# Substitutions in an antibody Fv against a DUF1878 domain-containing protein

The target, a DUF1878 domain-containing protein from Bacillota: MDSREQITRLENEVRELKTTLEELEFRQDLIFHDSPVNRIIYEYKVTKQQYDKVMDLMDQYREKIENNEKVSHGVFEQKIYDLIPQQSGNYHFVEFLAAAFKEENRWEEVFLTLYSDMPKFKNLKERG

The starting antibody Fv: VH: EVQLVESGGGLVQPGGSLRLSCAASGFTINLRKMNWVRQAPGKGLEWVGQILNKEKGGTTHYAESVKGRFTISRDDSKNSLYLQMNSLKTEDTAVYYCARNSLDTPKGMDYWGQGTTVTVSS VL: DIVMTQTPLSLSVTPGQPASISCKSSQSLYYMDGINLLNWVLQKPGQSPQRLIYEASNRASGVPDRFSGSGSGTDFTLKISRVEAEDVGVYYCMQPLDLITFGQGTKLEIK

Predicted structure:
Amino acid sequence: MDSREQITRLENEVRELKTTLEELEFRQDLIFHDSPVNRIIYEYKVTKQQYDKVMDLMDQYREKIENNEKVSHGVFEQKIYDLIPQQSGNYHFVEFLAAAFKEENRWEEVFLTLYSDMPKFKNLKERG
Amino acid sequence: EVQLVESGGGLVQPGGSLRLSCAASGFTINLRKMNWVRQAPGKGLEWVGQILNKEKGGTTHYAESVKGRFTISRDDSKNSLYLQMNSLKTEDTAVYYCARNSLDTPKGMDYWGQGTTVTVSS
Amino acid sequence: DIVMTQTPLSLSVTPGQPASISCKSSQSLYYMDGINLLNWVLQKPGQSPQRLIYEASNRASGVPDRFSGSGSGTDFTLKISRVEAEDVGVYYCMQPLDLITFGQGTKLEIK
Repeated sequence: MDSREQITRLENEVRELKTTLEELEFRQDLIFHDSPVNRIIYEYKVTKQQYDKVMDLMDQYREKIENNEKVSHGVFEQKIYDLIPQQSGNYHFVEFLAAAFKEENRWEEVFLTLYSDMPKFKNLKERG
Repeated sequence: EVQLVESGGGLVQPGGSLRLSCAASGFTINLRKMNWVRQAPGKGLEWVGQILNKEKGGTTHYAESVKGRFTISRDDSKNSLYLQMNSLKTEDTAVYYCARNSLDTPKGMDYWGQGTTVTVSS
Repeated sequence: DIVMTQTPLSLSVTPGQPASISCKSSQSLYYMDGINLLNWVLQKPGQSPQRLIYEASNRASGVPDRFSGSGSGTDFTLKISRVEAEDVGVYYCMQPLDLITFGQGTKLEIK
């Protein structure tokens, strides 16, 4: 293995270690800053990258609602499964995550619009 | 209608400080990621930093060239974004733009202000 | 940091002729679901930058059909099918996937 190949291998290893360190820091932050959302993110093993994409999705749904576009929780849930394949089909996870966001006053209108028709979430719209 | 209006630019000596403002109308600035982008005379665009929306904790990120010297903040009551620039260098001379994140795509910028000029010169 | 490299850096085009600008990224800009987060931004003389293309191929509102974007992964292209006098300016590619970085810009001029 020549010196250029060794340098490339070492650069890749450093990059991988930095990524692992960032994930460990992320998981430590979830524990230290205990909250309804952070508890769900930790317990369901959502990565920092996956969480970032979930938050992007919440922002996009906010825009859809502001523009009076119709949205459905079924489509939303499928998008979450695509983002977090380790939780694919786990509708309890998606409902828990969305409700946790609402409880923290984060994207409240998104949760209410998506889930207001379900009996177990009906009362949250009235607080609204 | 969405508008972004930068102000606070001017002439300052190296080592000095300056605070830029960006007044937003037509949307709530705290609900959006906001960016500062600059352009040195005769040069291309350079991202300076961003502040995330409140739902994402209002976290800030900076380009390496300004980290530790510049601070982004916002004031909800004034619907305004700020850039505090300390320890200014001649290479910080530029037109500074504020820009709003896109929401029709996961990431990006959709509206830019007119810019305000900062000149760092002896 | 993801490095964005544009070619050419300057382009002089006869009105009515096509133009093509290449942008290469040092890392893949793939996000998900076939989406590549590559933007094209136009800055006309004396104006602020404005969004032209997002997600590699989607035209922003009000952008004429003569502008088209293509590419994926690390290689992207902006094409103007018939250059008009109003297309003069500097074209930047930009990635928002990991922080934000711009290409060097391509100055488009009319012969």

Binder residues are labelled HC for the heavy chain or LC for the light chain, and residues with neither label belong to the target. Numbering runs sequentially along each chain and follows no antibody scheme. Every structure here is predicted, and every statement about binding is inferred from those predictions, with nothing measured.

The site centres on a helical stretch of the target, where the acidic Asp56, Asp59 and Glu63 lie among Lys53, Met55, Gln60 and Arg62. A nearby loop supplies Asn105, Arg106 and Trp107, and another helical stretch supplies Lys79, Asp82 and Leu83. At the start, CDR-H2 spans the central helix and the loop, CDR-H1 and CDR-H3 meet that helix, and CDR-L1 reaches from Lys53 to Leu83.

Each step makes its substitutions in the working design, meaning the best one so far, and is judged against it.

## Step 1: HC Asn53Arg

HC Asn53, in CDR-H2, hydrogen-bonds to Asp59. Arginine replaces its small amide with a long, positive side chain.

For the binder carrying HC Asn53Arg, predicted association with the target is strongly disfavored relative to the starting design. The variant cannot be placed reliably on the target, so its contacts are unknown. Arginine may be too large here, even though its charge complements Asp59. Asparagine stays.

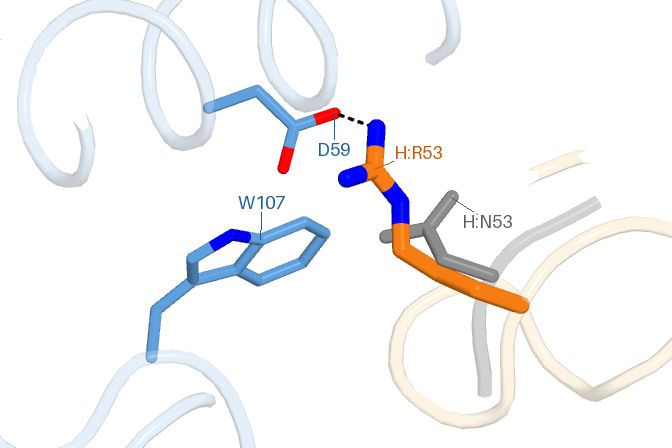
HC Asn53Arg beside target Asp59 and Trp107, with the old side chain in gray, the new one in orange and target residues in blue. In every panel, a dashed line is a polar contact in that particular model; only those that persist from model to model count as bonds in the text.

## Step 2: HC Glu55Thr

HC Glu55, also in CDR-H2, forms a salt bridge with Arg62, makes a backbone hydrogen bond to Arg106, and rests against Arg106 and Trp107. It also lies near the like-charged Glu108. Threonine is shorter and neutral.

With the working design as the baseline, HC Glu55Thr lowers predicted affinity for the target. Threonine preserves the loop contacts but offers Arg62 only a hydrogen bond. Losing the charge pair probably costs more than any relief of repulsion from Glu108, and the substitution is dropped.

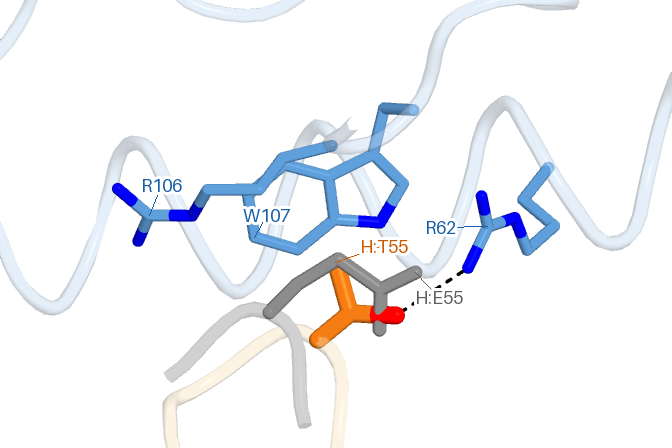
HC Glu55Thr with target Arg62, Arg106 and Trp107.

## Step 3: HC Arg32Asp and HC Lys107Ala

HC Arg32 in CDR-H1 pairs with Glu63, while HC Lys107 in CDR-H3 forms salt bridges with Asp52 and Asp56. Aspartate reverses the first charge, and alanine removes the second.

Following these substitutions, the binder is expected to bind less tightly. Neither new residue keeps a lasting contact, although LC Tyr31 now leans on Asp56 and LC Asp33 pairs with Lys79. Reduced attraction to the acidic helix is the likely cause, but the two effects cannot be separated. Neither substitution is kept.

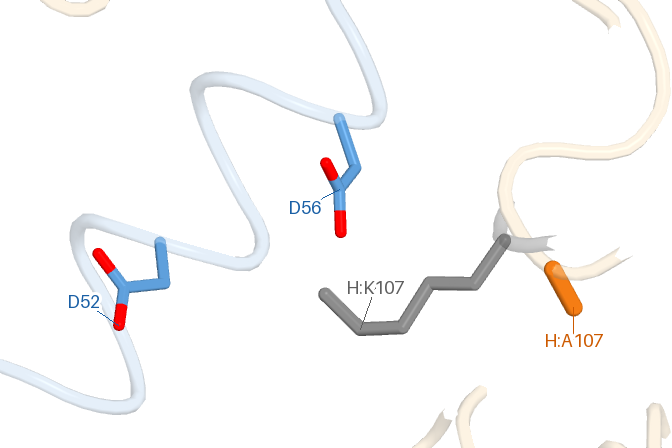
HC Lys107Ala with target Asp52 and Asp56.

## Step 4: LC Tyr31Glu

LC Tyr31, in CDR-L1, lies against Lys53, makes a backbone hydrogen bond to it, and also hydrogen-bonds to Asp56. Glutamate trades the aromatic ring for a flexible acid.

The LC Tyr31Glu variant is predicted to be a stronger binder than the working design, and it is carried forward. The glutamate itself has no persistent target contact. Elsewhere, HC Leu31 and HC Leu103 settle against Arg62, and HC Ser102 hydrogen-bonds to Glu63. Meanwhile Asp56 loses its salt bridges to HC Lys33 and HC Lys107 and its packing with HC Pro106. The benefit may come from this resettling of the heavy chain, since the local contacts do not explain it.

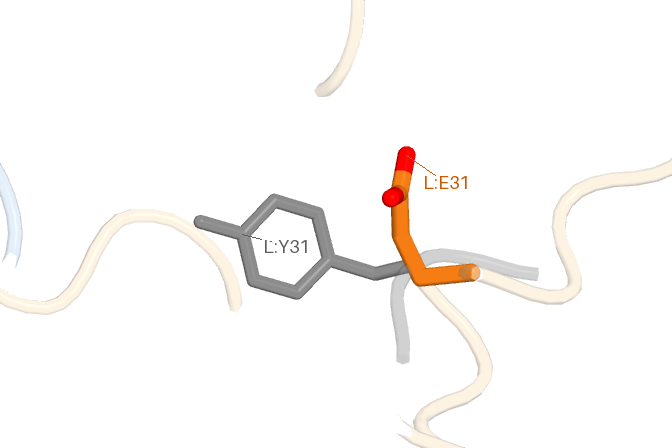
LC Tyr31Glu, with the old binder overlaid on the new pose and no target residue near enough to draw.

## Step 5: HC Glu55Asp

HC Glu55 still engages Arg62, Arg106 and Trp107, and now also hydrogen-bonds to the Trp107 backbone. Aspartate has the same charge but is one methylene shorter.

For the binder carrying HC Glu55Asp, modelled association is disfavored relative to the working design. Aspartate keeps the same contacts, but the pose shifts. HC Arg32 loses a salt bridge with Glu66, and hydrogen bonds disappear between HC Lys54 and the Asn105 backbone and between HC Ser102 and Glu63. LC Glu31 gains packing against Lys53. The shorter acid plausibly holds its partners at the expense of contacts elsewhere, and the working design is unchanged.

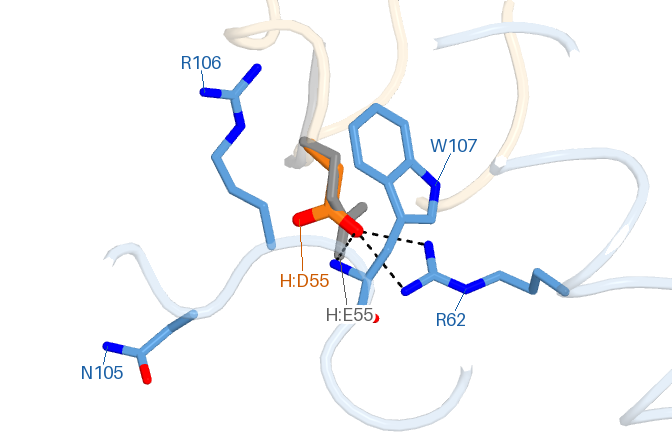
HC Glu55Asp with target Arg62, Asn105, Arg106 and Trp107.

## Step 6: HC Glu55Asp and HC Gly57Leu

The same shortening of the acid facing Arg62 now comes with a leucine in place of HC Gly57, a CDR-H2 residue with no stable target contact.

With the working design as the baseline, the pair raises computed affinity, and both substitutions are carried forward. HC Asp55 retains the glutamate's contacts, and HC Leu57 lies against Arg106. HC Asp104 gains a hydrogen bond to Gln60, and LC Glu31 forms a salt bridge with Lys53. HC Leu31 loses its packing with Arg62, while HC Arg32 and HC Ser102 lose their bonds to Glu63.

Comparison with step 5 shows that leucine makes the difference, probably by covering the aliphatic part of Arg106. Whether it would do as well beside HC Glu55 is untested.

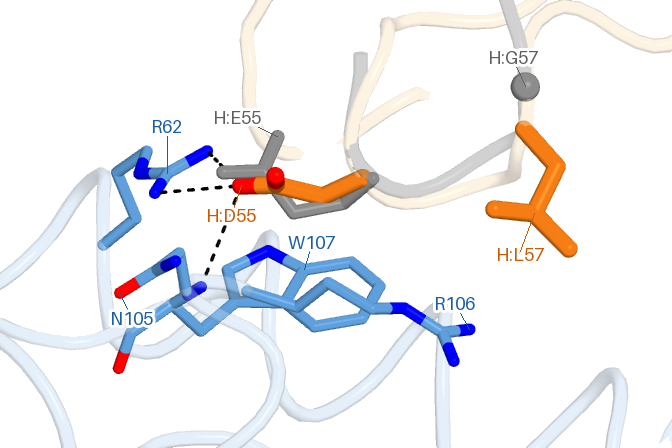
HC Glu55Asp and HC Gly57Leu with target Arg62, Asn105, Arg106 and Trp107.

## Step 7: HC Asn53Tyr

HC Asn53 still hydrogen-bonds to Asp59. Tyrosine can also donate a hydrogen bond, but from the far end of a bulky ring.

Following HC Asn53Tyr, the binder is predicted to bind far less tightly, and no dependable bound arrangement emerges. Arginine and tyrosine differ in chemistry but are both much larger than asparagine, which suggests that space here is limited. Asparagine is retained.

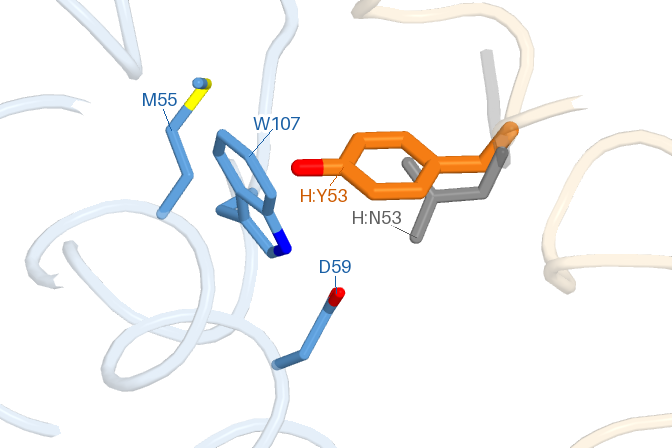
HC Asn53Tyr, overlaid on the earlier design's pose, with target Met55, Asp59 and Trp107.

## Step 8: HC Asp55Gln

HC Asp55 pairs with Arg62 and holds the loop at Arg106 and Trp107. Glutamine restores glutamate's length without its charge.

The HC Asp55Gln variant is computed to be a much weaker binder than the working design and is set aside. The loop contacts survive, but the salt bridge with Arg62 gives way to simple packing, and HC Asp104 loses contact with Gln60. Together with the threonine result, this points to a need for negative charge at HC position 55.

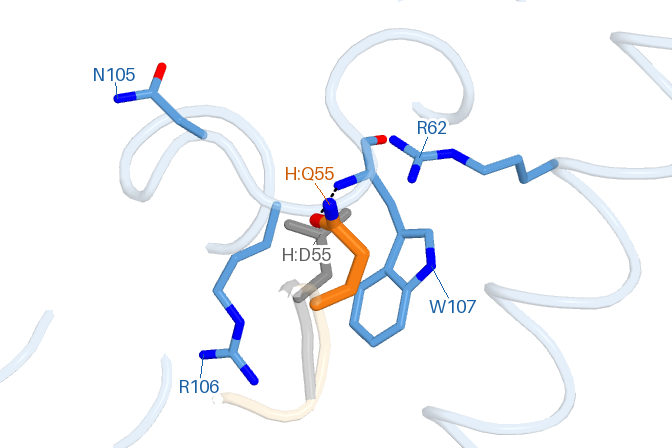
HC Asp55Gln with target Arg62, Asn105, Arg106 and Trp107.

## Step 9: HC Pro106Thr

HC Pro106, in CDR-H3, no longer touches the target consistently. Threonine removes the ring's constraint on the backbone and adds a hydroxyl.

For the binder carrying HC Pro106Thr, predicted association is favored over the working design, so the substitution is kept. Threonine only grazes Gln60, but nearby HC Asp104 gains packing and a backbone hydrogen bond with Glu63. The effect is probably indirect, with a less constrained CDR-H3 fitting the helix more closely.

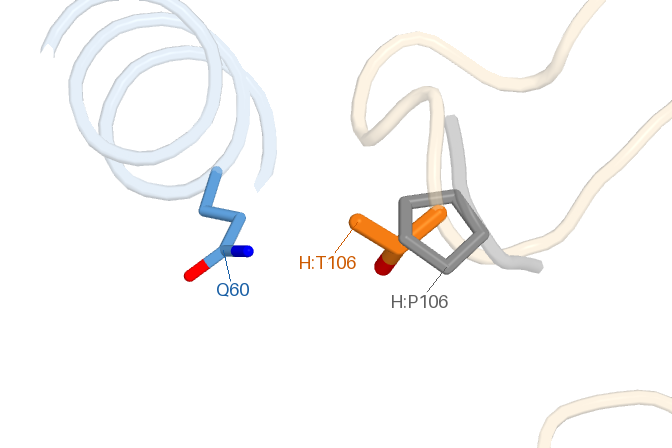
HC Pro106Thr with target Gln60.

## Step 10: HC Lys54Thr

HC Lys54, in CDR-H2, just brushes Asn105. Threonine shortens the side chain and removes its charge.

With the working design as the baseline, HC Lys54Thr leaves predicted affinity about level. Threonine makes no lasting contact, and the salt bridge between LC Glu31 and Lys53 is lost. Neither the HC lysine nor that bridge appears decisive here. The working design keeps HC Lys54.

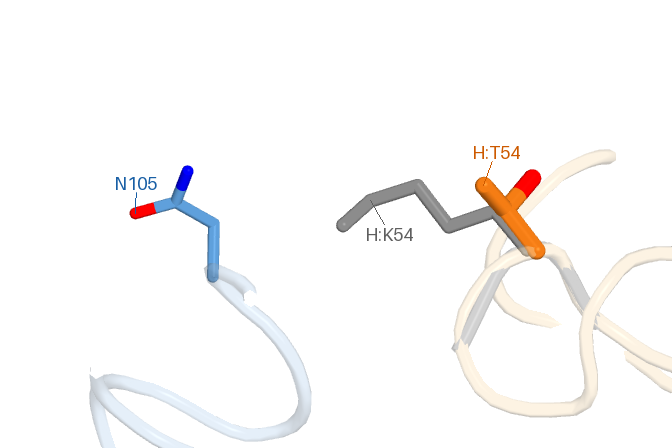
HC Lys54Thr with target Asn105.

## Step 11: HC Thr105Arg

HC Thr105, in CDR-H3, hydrogen-bonds to Asp56. Arginine brings greater length and a positive charge.

Following HC Thr105Arg, the binder is expected to hold the target less tightly. Arginine does lie against Asp56 and form a salt bridge with it. However, HC Leu103 loses its packing with Glu66, and HC Asp104 loses its packing and backbone hydrogen bond with Glu63. Accommodating the long side chain seems to disturb the rest of the loop, so threonine stays.

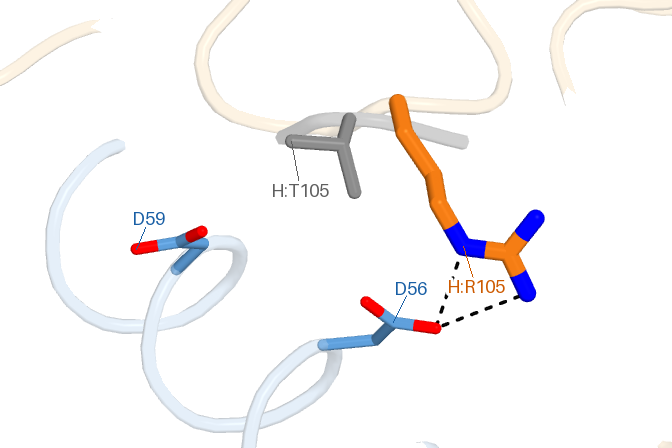
HC Thr105Arg with target Asp56 and Asp59.

## Step 12: HC Lys107Phe

In the working design, HC Lys107 of CDR-H3 forms its salt bridge with Glu63. Phenylalanine puts an uncharged ring in its place.

The HC Lys107Phe variant is modelled as a weaker binder than the working design and is not kept. The ring rests on Glu63, but nonpolar contact with a carboxylate is probably a poor exchange for a charge pair.

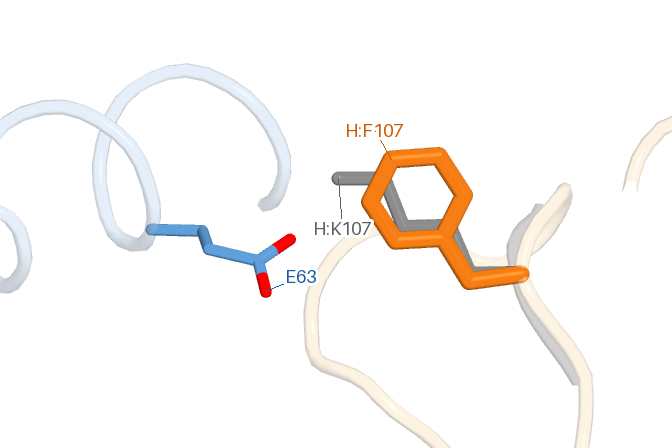
HC Lys107Phe with target Glu63.

## Step 13: HC Leu31Ile and HC Leu57Phe

HC Leu31 in CDR-H1 makes glancing contact with Arg62, and HC Leu57 in CDR-H2 lies against Arg106. Both substitutions change shape while remaining hydrophobic.

For the binder carrying both, computed association is on par with the working design. Isoleucine still skims Arg62, and phenylalanine takes over the packing against Arg106. Both positions appear tolerant, although opposing effects could cancel. The leucines remain.

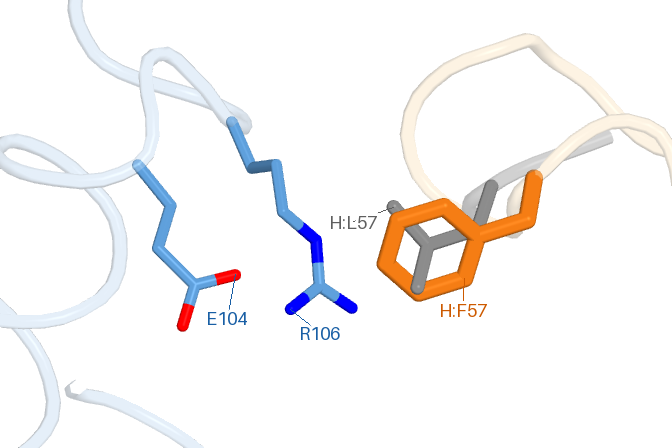
HC Leu57Phe with target Glu104 and Arg106.

## Step 14: HC Lys56Arg

HC Lys56, in CDR-H2, lies along Met55 and Trp107 and forms salt bridges with Asp56 and Asp59. Arginine carries the same charge on a broader head group.

With the working design as the baseline, HC Lys56Arg keeps predicted affinity about the same. Arginine preserves those contacts, adding a hydrogen bond to the Met55 backbone and packing against Asp56, while HC Thr105 comes to rest on Asp59. Lysine apparently supplies what matters already, a positive charge on a long stem, and it stays.

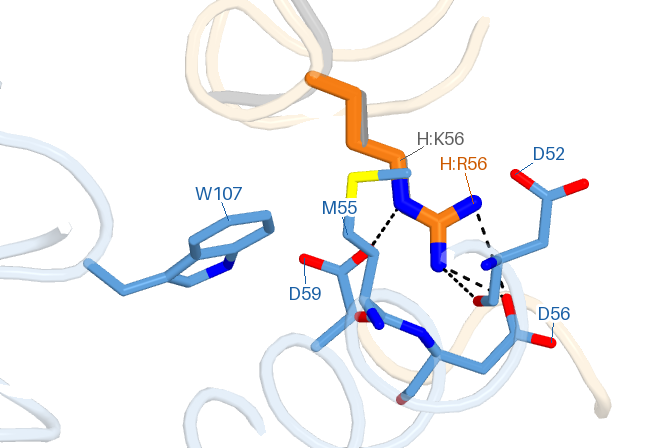
HC Lys56Arg with target Asp52, Met55, Asp56, Asp59 and Trp107.

## The resulting design and what the target favors

The best design overall comes from step 9. It carries LC Tyr31Glu, HC Glu55Asp, HC Gly57Leu and HC Pro106Thr, and is predicted to bind far more strongly than the start, with a confidently modelled interface.

Its sequence: VH: EVQLVESGGGLVQPGGSLRLSCAASGFTINLRKMNWVRQAPGKGLEWVGQILNKDKLGTTHYAESVKGRFTISRDDSKNSLYLQMNSLKTEDTAVYYCARNSLDTTKGMDYWGQGTTVTVSS VL: DIVMTQTPLSLSVTPGQPASISCKSSQSLYEMDGINLLNWVLQKPGQSPQRLIYEASNRASGVPDRFSGSGSGTDFTLKISRVEAEDVGVYYCMQPLDLITFGQGTKLEIK

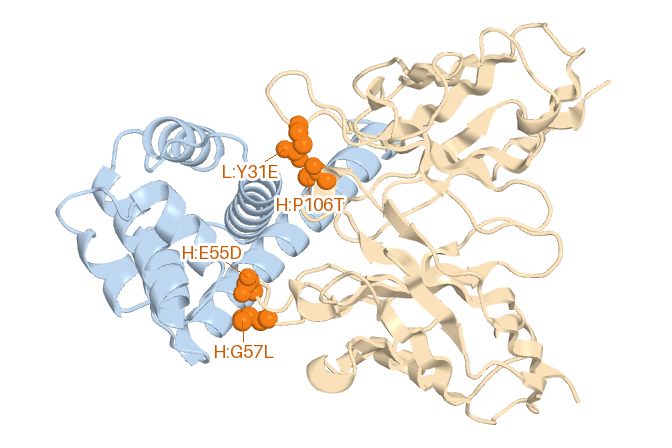
The whole final complex, with the target in pale blue, the binder in pale orange and side chains that differ from the start as orange spheres.

CDR-H2 and CDR-H3 carry most of the interface. In CDR-H2, the predictions favor a compact asparagine at HC 53 facing Asp59, an acid at HC 55 facing Arg62, and lysine or arginine at HC 56 for Asp56 and Asp59. They also favor a hydrophobic side chain at HC 57 against Arg106, and aspartate at HC 55 fares well only in that company.

In CDR-H3, they favor threonine at HC 105 and HC 106 and lysine at HC 107 opposite Glu63, with HC Leu103 and HC Asp104 lying along the helix. LC Glu31 and LC Asp33 complement Lys53 and Lys79, though the bridge to Lys53 seems dispensable.

The predictions argue against bulky residues at HC 53, neutral ones at HC 55, loss of the positive charge at HC 107, and a long side chain at HC 105 that gains a salt bridge at the cost of its neighbours' contacts.